# Reading an antibody interface, mutation by mutation

The target is an anti-sigma factor antagonist from Streptosporangiales, possibly a single domain of it: MQHEHGLTVTLRPHSAHLHTVLVAGDLDHHTAFRLRAALDEIALAPGAGVVIDLSAMTFCDSTGISILVAAHQRAHEAGAALALAGMERDIVYVFQIMGLDRLLALYDTPEEAIAALRRPREG

The starting binder is an antibody Fv: VH: QVQLVQSGAEVKKPGASVKVSCKASGYNLTYSLQNWMRQAPGQGLEWMGWIYQNFDMITYADKFQGRVTFTLDTSISTAYMELSRLRSDDTAVYYCARTNYRTAGLDYWGQGTLVTVSS VL: DVVMTQSPLSLPVTLGQPASISCRSSQSLVGTDGDTFLHWYLQKPGQSPQLLIYLASNRASGVPDRFSGSGSGTDFTLKISRVEAEDVGVYYCMQNVKLSATFGQGTKLEIK

Predicted starting complex, target first:
Amino acid sequence: MQHEHGLTVTLRPHSAHLHTVLVAGDLDHHTAFRLRAALDEIALAPGAGVVIDLSAMTFCDSTGISILVAAHQRAHEAGAALALAGMERDIVYVFQIMGLDRLLALYDTPEEAIAALRRPREG
Amino acid sequence: QVQLVQSGAEVKKPGASVKVSCKASGYNLTYSLQNWMRQAPGQGLEWMGWIYQNFDMITYADKFQGRVTFTLDTSISTAYMELSRLRSDDTAVYYCARTNYRTAGLDYWGQGTLVTVSS
Amino acid sequence: DVVMTQSPLSLPVTLGQPASISCRSSQSLVGTDGDTFLHWYLQKPGQSPQLLIYLASNRASGVPDRFSGSGSGTDFTLKISRVEAEDVGVYYCMQNVKLSATFGQGTKLEIK
Repeated sequence: MQHEHGLTVTLRPHSAHLHTVLVAGDLDHHTAFRLRAALDEIALAPGAGVVIDLSAMTFCDSTGISILVAAHQRAHEAGAALALAGMERDIVYVFQIMGLDRLLALYDTPEEAIAALRRPREG
Repeated sequence: QVQLVQSGAEVKKPGASVKVSCKASGYNLTYSLQNWMRQAPGQGLEWMGWIYQNFDMITYADKFQGRVTFTLDTSISTAYMELSRLRSDDTAVYYCARTNYRTAGLDYWGQGTLVTVSS
Repeated sequence: DVVMTQSPLSLPVTLGQPASISCRSSQSLVGTDGDTFLHWYLQKPGQSPQLLIYLASNRASGVPDRFSGSGSGTDFTLKISRVEAEDVGVYYCMQNVKLSATFGQGTKLEIK
């Protein structure tokens, strides 16, 4: 784990249809490739879900925002759902005045996001 | 205790540039929107824009697009506003203020910096 | 851009009497979270502005309870139940419901 200027991305399958992605550290133009790479490993299909846990994110620049928006667009095109969770209040405020909360599903905690996206096996 | 301290008054000629500083103490500049306003003599408050380090985001009011630049130096907790190609109607007191993310209001303001533009 | 219109622009009042200042916006100031992004500031003579009311109706810390804010959507009112000498100054409404903020023109309150 990098100490001050790095990013750790932990991808975990939560169930057959749901993945969680823990982001810890600074999400910026130097580190965003780590998040992009982790997200690219998730097979998106109808009924799939991704929760990006941002509760340990300490910084985010415009590249970081672009990666999150792109992840949403990929999920939407695949018929999957994407949720963001655990952002600090100042970040949530900025998302709201940007109108990004209308595009991106935001939850206070990763547990709430998981519950919202969790579905029994469909069929 | 939150405090915003601005640089001193400046006198400029038309066509010059001015850079006003705003040093923040008692909070982390990285996690707050830093706003700039101005007030011409006898006139009302005019919002110029804000800068937010965390998303590398800057918003300028349309009137100032192309003439104003906001920067931050977080290592010394200081925000800067630079206005170029000054005109006499840029004579004003310039204020910095932070947005409080819980209330959305501008809860702390600098003391103001008078910029006088005259030939 | 959201246009903010205050009335009156000049408000002479007698000490001890109530005062009321109106602010109207060209668009709704209700954000996606249901809060109303309308704030009131007082600029006393020779001073920086100070926050009085945030999110339409909440008094900022240290603001006396004779100040109250009300309204919703596009029409807002700041009231002073009993004007004191220290209330002299210019009152501004401000919106920041989206990326750009806008101030009203200001209402100058004077003791007559």

The site combines a target loop, F59 to D61, and nearby S62 and I65 with a mostly helical stretch from E88 to R102. There, aromatic Y93 and hydrophobic V94, I97 and M98 are flanked by charged residues.

Numbering is sequential along each chain, with no antibody scheme applied. All structures and binding outcomes here are computed; none is measured. Each variant is compared with its parent, the best design so far.

## Heavy-chain Y52→L + N54→M

What happens when two CDR-H2 side chains lose their polar groups? The variant is predicted to bind more weakly. In the parent, Y52 hydrogen-bonds to target D90 and rests against V94, while N54 meets target F59 and bonds to the C60 backbone. Neither replacement can make those side-chain bonds, a plausible cost, though the variant's position is uncertain.

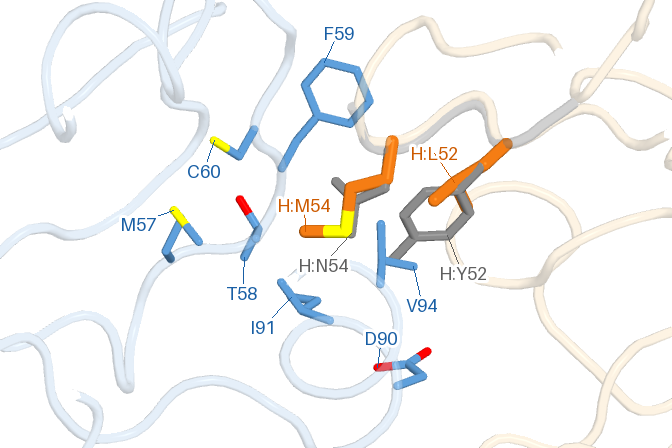
Heavy-chain Y52→L + N54→M, with old side chains gray, new ones orange and target residues, including F59, C60, D90 and V94, blue. Dashes in these pictures mark polar contacts in a single prediction; some don't hold up in repeat predictions, and the text doesn't count them.

## Heavy-chain Q53→P + M57→L

Does CDR-H2 benefit from a proline and a leucine? This is expected to be a far weaker binder. The parent's Q53 only grazes target F59, and its M57 lies against target M98. No reliable complex emerges. Proline may distort the loop, but the pair cannot separate the causes.

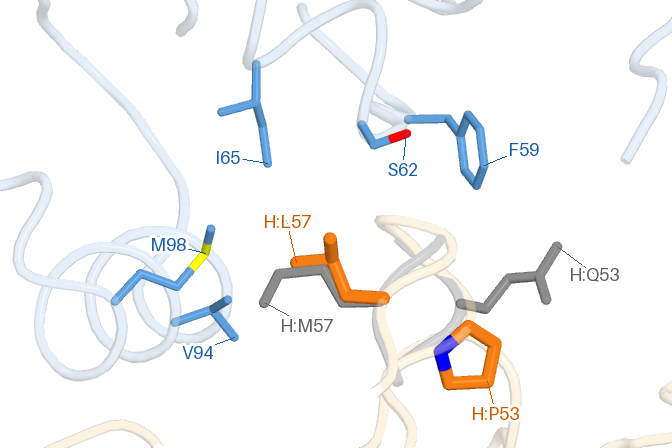
Heavy-chain Q53→P + M57→L near target F59 and M98.

## Heavy-chain L33→T + light-chain L99→H

Can polar residues replace leucines in CDR-H1 and CDR-L3? Predicted binding is much weaker, with no dependable placement. Heavy-chain L33 originally contacts target Y93, and light-chain L99 covers target I97 and M98. Polar side chains probably suit that greasy surface poorly in this parent, though either mutation could dominate.

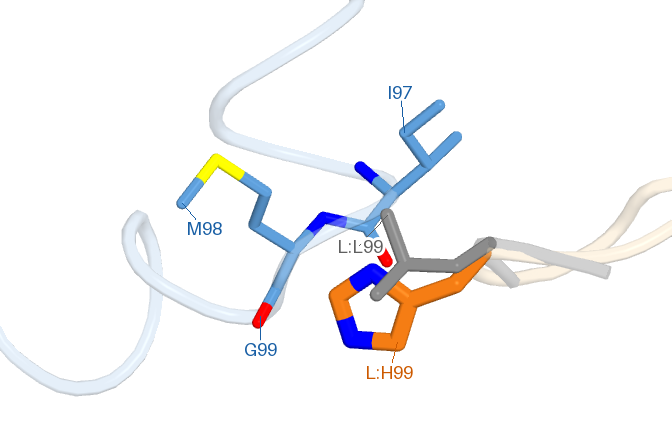
Light-chain L99→H, overlaid on the parent's pose, beside target I97 and M98.

## Heavy-chain Q53→P + F55→I

What if the proline comes with isoleucine at position 55? The variant is predicted to bind far more weakly. The parent's F55 nestles among target C60, I65, I91, V94 and F95, its backbone bonding to those of C60 and S62. Losing the ring or bending the loop could spoil this fit, but the new geometry is unresolved.

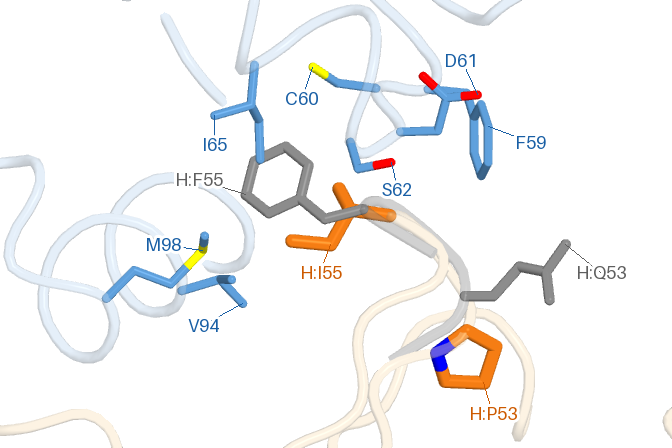
Heavy-chain Q53→P + F55→I with target F59, C60, I65 and V94.

## Heavy-chain D56→R + Y101→R

How do arginines fare in CDR-H2 and CDR-H3? A much weaker binder is expected, and it cannot be placed confidently. In the parent, D56 skims target D61 and S62, while Y101 leans on target R89, D90 and Y93. Added positive charge near R89 is one possible problem.

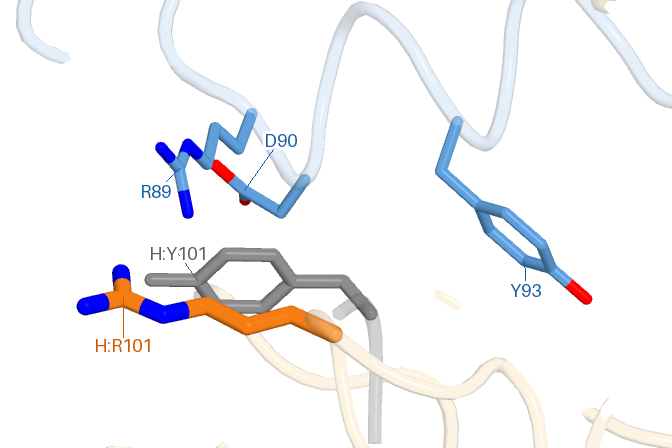
Heavy-chain Y101→R, overlaid on the parent's pose, with target R89, D90 and Y93.

## Heavy-chain F55→L + light-chain K98→I

What about leucine at position 55, with isoleucine in CDR-L3? Binding is predicted to be far weaker, with no trustworthy pose. Light-chain K98 hardly reaches target I97, so suspicion falls on heavy-chain F55. Both aliphatic replacements accompany large losses, suggesting its ring matters, although neither is tested alone.

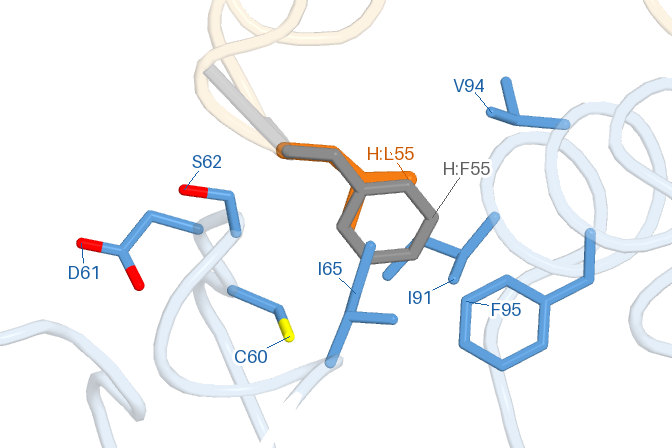
Heavy-chain F55→L among target C60, I65, I91, V94 and F95.

## Heavy-chain Y101→L + light-chain N96→T

What follows from changing both CDR3 loops? The variant is predicted to bind more tightly and becomes the parent. Heavy-chain L101 keeps target D90 and Y93 but leaves R89, and light-chain T96 holds target Y93 through a backbone hydrogen bond.

Elsewhere, heavy-chain Y31 gains target F59, and heavy-chain N54 and F55 gain target D61, while CDR-H2 loses bonds to target D90 and C60. The gain may reflect a resettling of the whole interface.

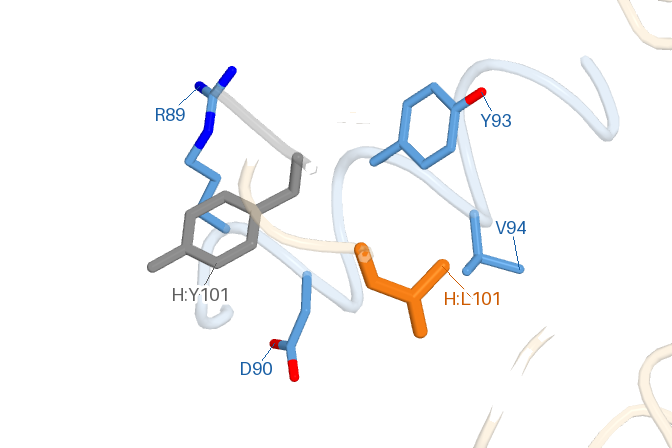
Heavy-chain Y101→L beside target R89, D90 and Y93.

## Heavy-chain Y31→R + A104→G

Does arginine in CDR-H1 go well with glycine in CDR-H3? This is expected to be a stronger binder, and both mutations carry forward. R31 lies against target F59 as tyrosine did, while G104 nearly loses alanine's contact with target Y93. Other contacts disappear too, including a salt bridge to target E88, so the contacts do not explain the gain.

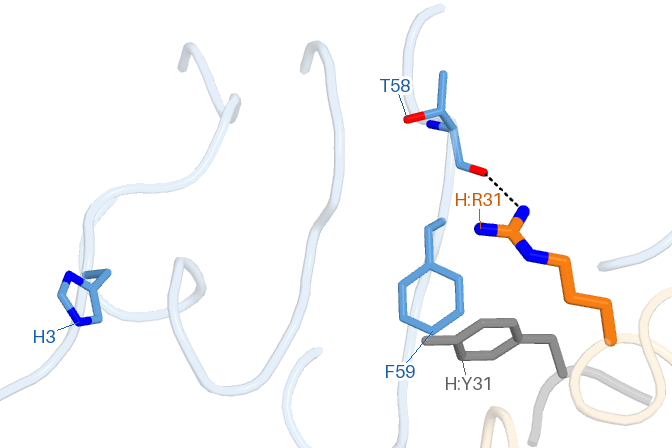
Heavy-chain Y31→R near target T58 and F59.

## Heavy-chain M57→L + R102→E

What does a CDR-H3 charge reversal do alongside leucine at 57? Predicted binding weakens, so the parent stays. L57 still meets target M98. Heavy-chain E102, however, loses arginine's backbone hydrogen bond with target R89 and sits near negatively charged D90. Repulsion is a likely contributor, and light-chain D33 also loses its salt bridge to target R89.

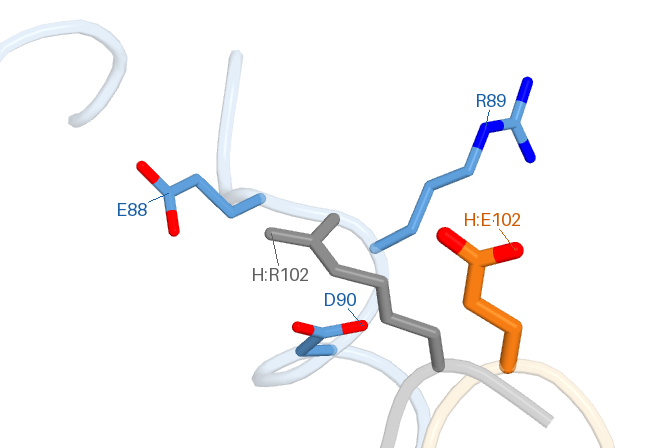
Heavy-chain R102→E with target E88, R89 and D90.

## Heavy-chain R31→Y + light-chain F37→L

What if tyrosine returns and CDR-L1 takes a leucine? The variant is predicted to bind much more weakly, and its placement is unclear. In the parent, heavy-chain R31 contacts target F59 and light-chain F37 contacts target Y93. Earlier parents accommodate Y31, so losing the F37 ring seems the likelier cause.

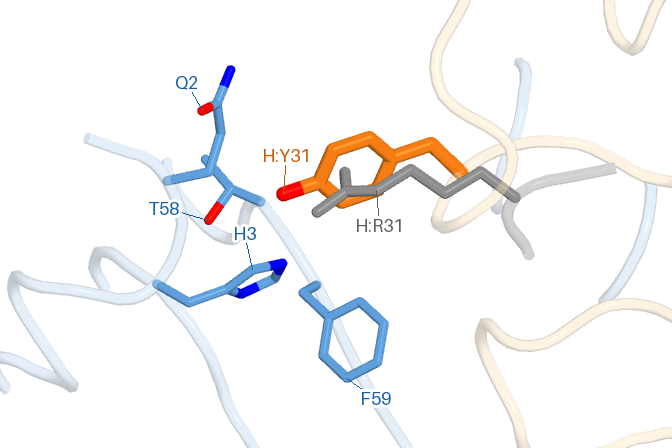
Heavy-chain R31→Y beside target T58 and F59.

## Light-chain T32→E + D35→G

Can CDR-L1 carry a negative charge at a different position? A weaker binder is expected. T32 hydrogen-bonds with target Q96 and D101, whereas E32 presses a like charge against D101. G35 gives up aspartate's salt bridge to target R89. Either change could account for the loss.

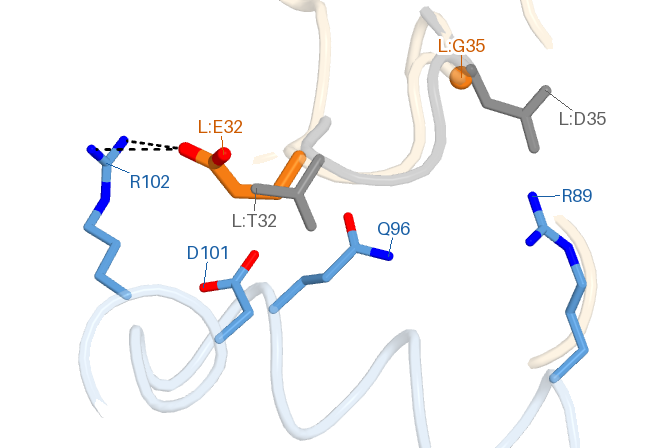
Light-chain T32→E + D35→G with target R89, Q96 and D101.

## Heavy-chain N54→Q + light-chain L99→R

How do longer side chains fare in CDR-H2 and CDR-L3? Tighter binding is predicted, making this the new parent. Heavy-chain Q54 keeps target F59 and regains the bond to the C60 backbone, perhaps through its longer reach.

Light-chain L99 is only marginally engaged in this parent, and R99 merely brushes target I97, which may explain why a polar residue is now tolerated. Light-chain F37 and V97 also gain contacts with target Q96. Neither mutation can take sole credit.

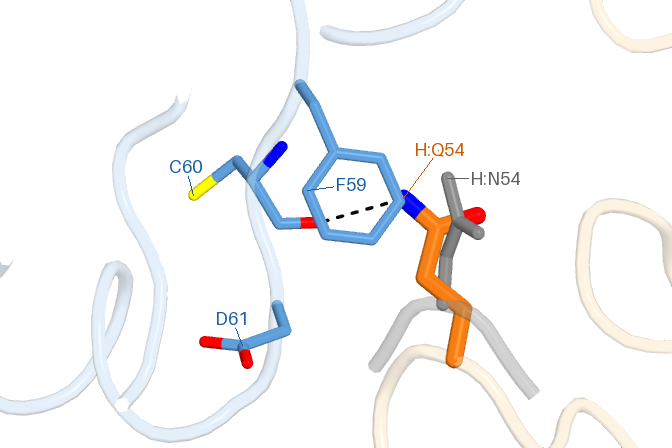
Heavy-chain N54→Q against target F59, C60 and D61.

## Light-chain D33→S + V97→F

Is an acid in CDR-L1 worth trading for a ring in CDR-L3? The variant is expected to be a weaker binder. F97 keeps the backbone bond with target Q96 and adds packing there, but S33 loses the salt bridge to target R89, and light-chain T32 sheds contacts. Those losses apparently outweigh the added packing.

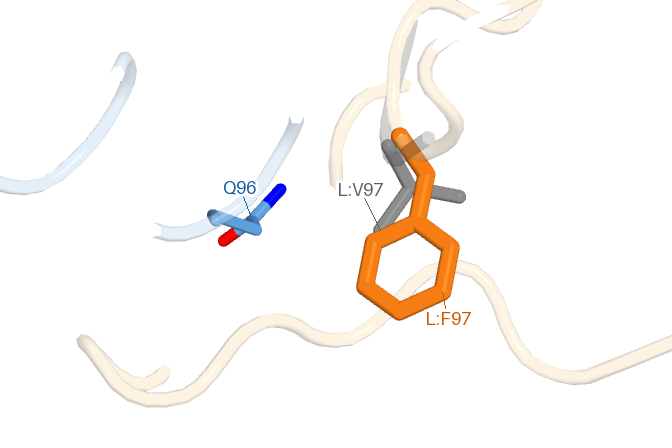
Light-chain V97→F beside target Q96.

## Heavy-chain M57→L + T103→V

Do two swaps of similar size make a difference? Predicted binding is essentially unchanged, and the parent is kept. L57 preserves the contact with target M98, while V103 in CDR-H3 just reaches target R89, where threonine has no lasting contact. This suggests that M57→L is not the main problem in its earlier pairings.

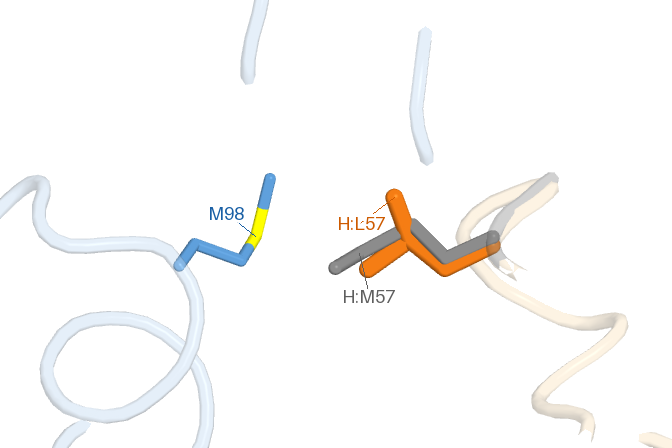
Heavy-chain M57→L next to target M98.

## The resulting design

The best design carries heavy-chain Y31→R + N54→Q + Y101→L + A104→G and light-chain N96→T + L99→R. It has a confidently modelled interface and is predicted to bind far more tightly than the start.

Its sequence is: VH: QVQLVQSGAEVKKPGASVKVSCKASGYNLTRSLQNWMRQAPGQGLEWMGWIYQQFDMITYADKFQGRVTFTLDTSISTAYMELSRLRSDDTAVYYCARTNLRTGGLDYWGQGTLVTVSS VL: DVVMTQSPLSLPVTLGQPASISCRSSQSLVGTDGDTFLHWYLQKPGQSPQLLIYLASNRASGVPDRFSGSGSGTDFTLKISRVEAEDVGVYYCMQTVKRSATFGQGTKLEIK

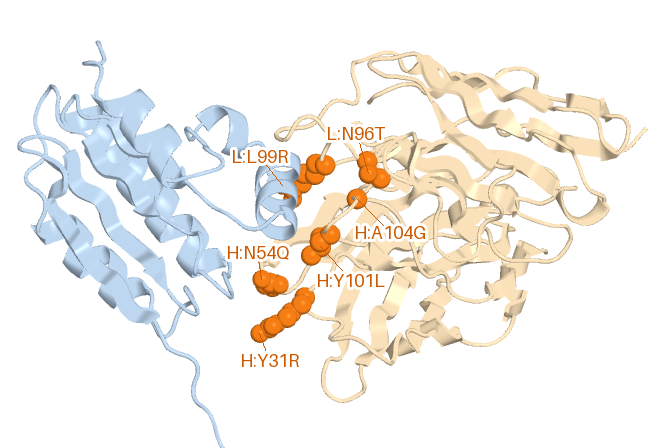
The final complex, with the target pale blue, the binder pale orange and mutated side chains as orange spheres.

## What this target wants

On the heavy chain, the predictions favor aromatic F55 against target I65 and V94, Y52 beside it, and an amide at 54 that reaches the target C60 backbone. Leucine suits position 101 against target Y93, and methionine or leucine at 57 covers target M98.

On the light chain, they favor aromatic F37 and hydrogen-bonding T96 at target Y93, neutral, polar T32 at target D101, and acidic D33 and D35 around target R89.

They argue against acids next to target D90 or D101, arginine at heavy-chain 101, proline at heavy-chain 53, and removing either phenylalanine ring. Because every mutation comes paired with another, each of these preferences remains an inference.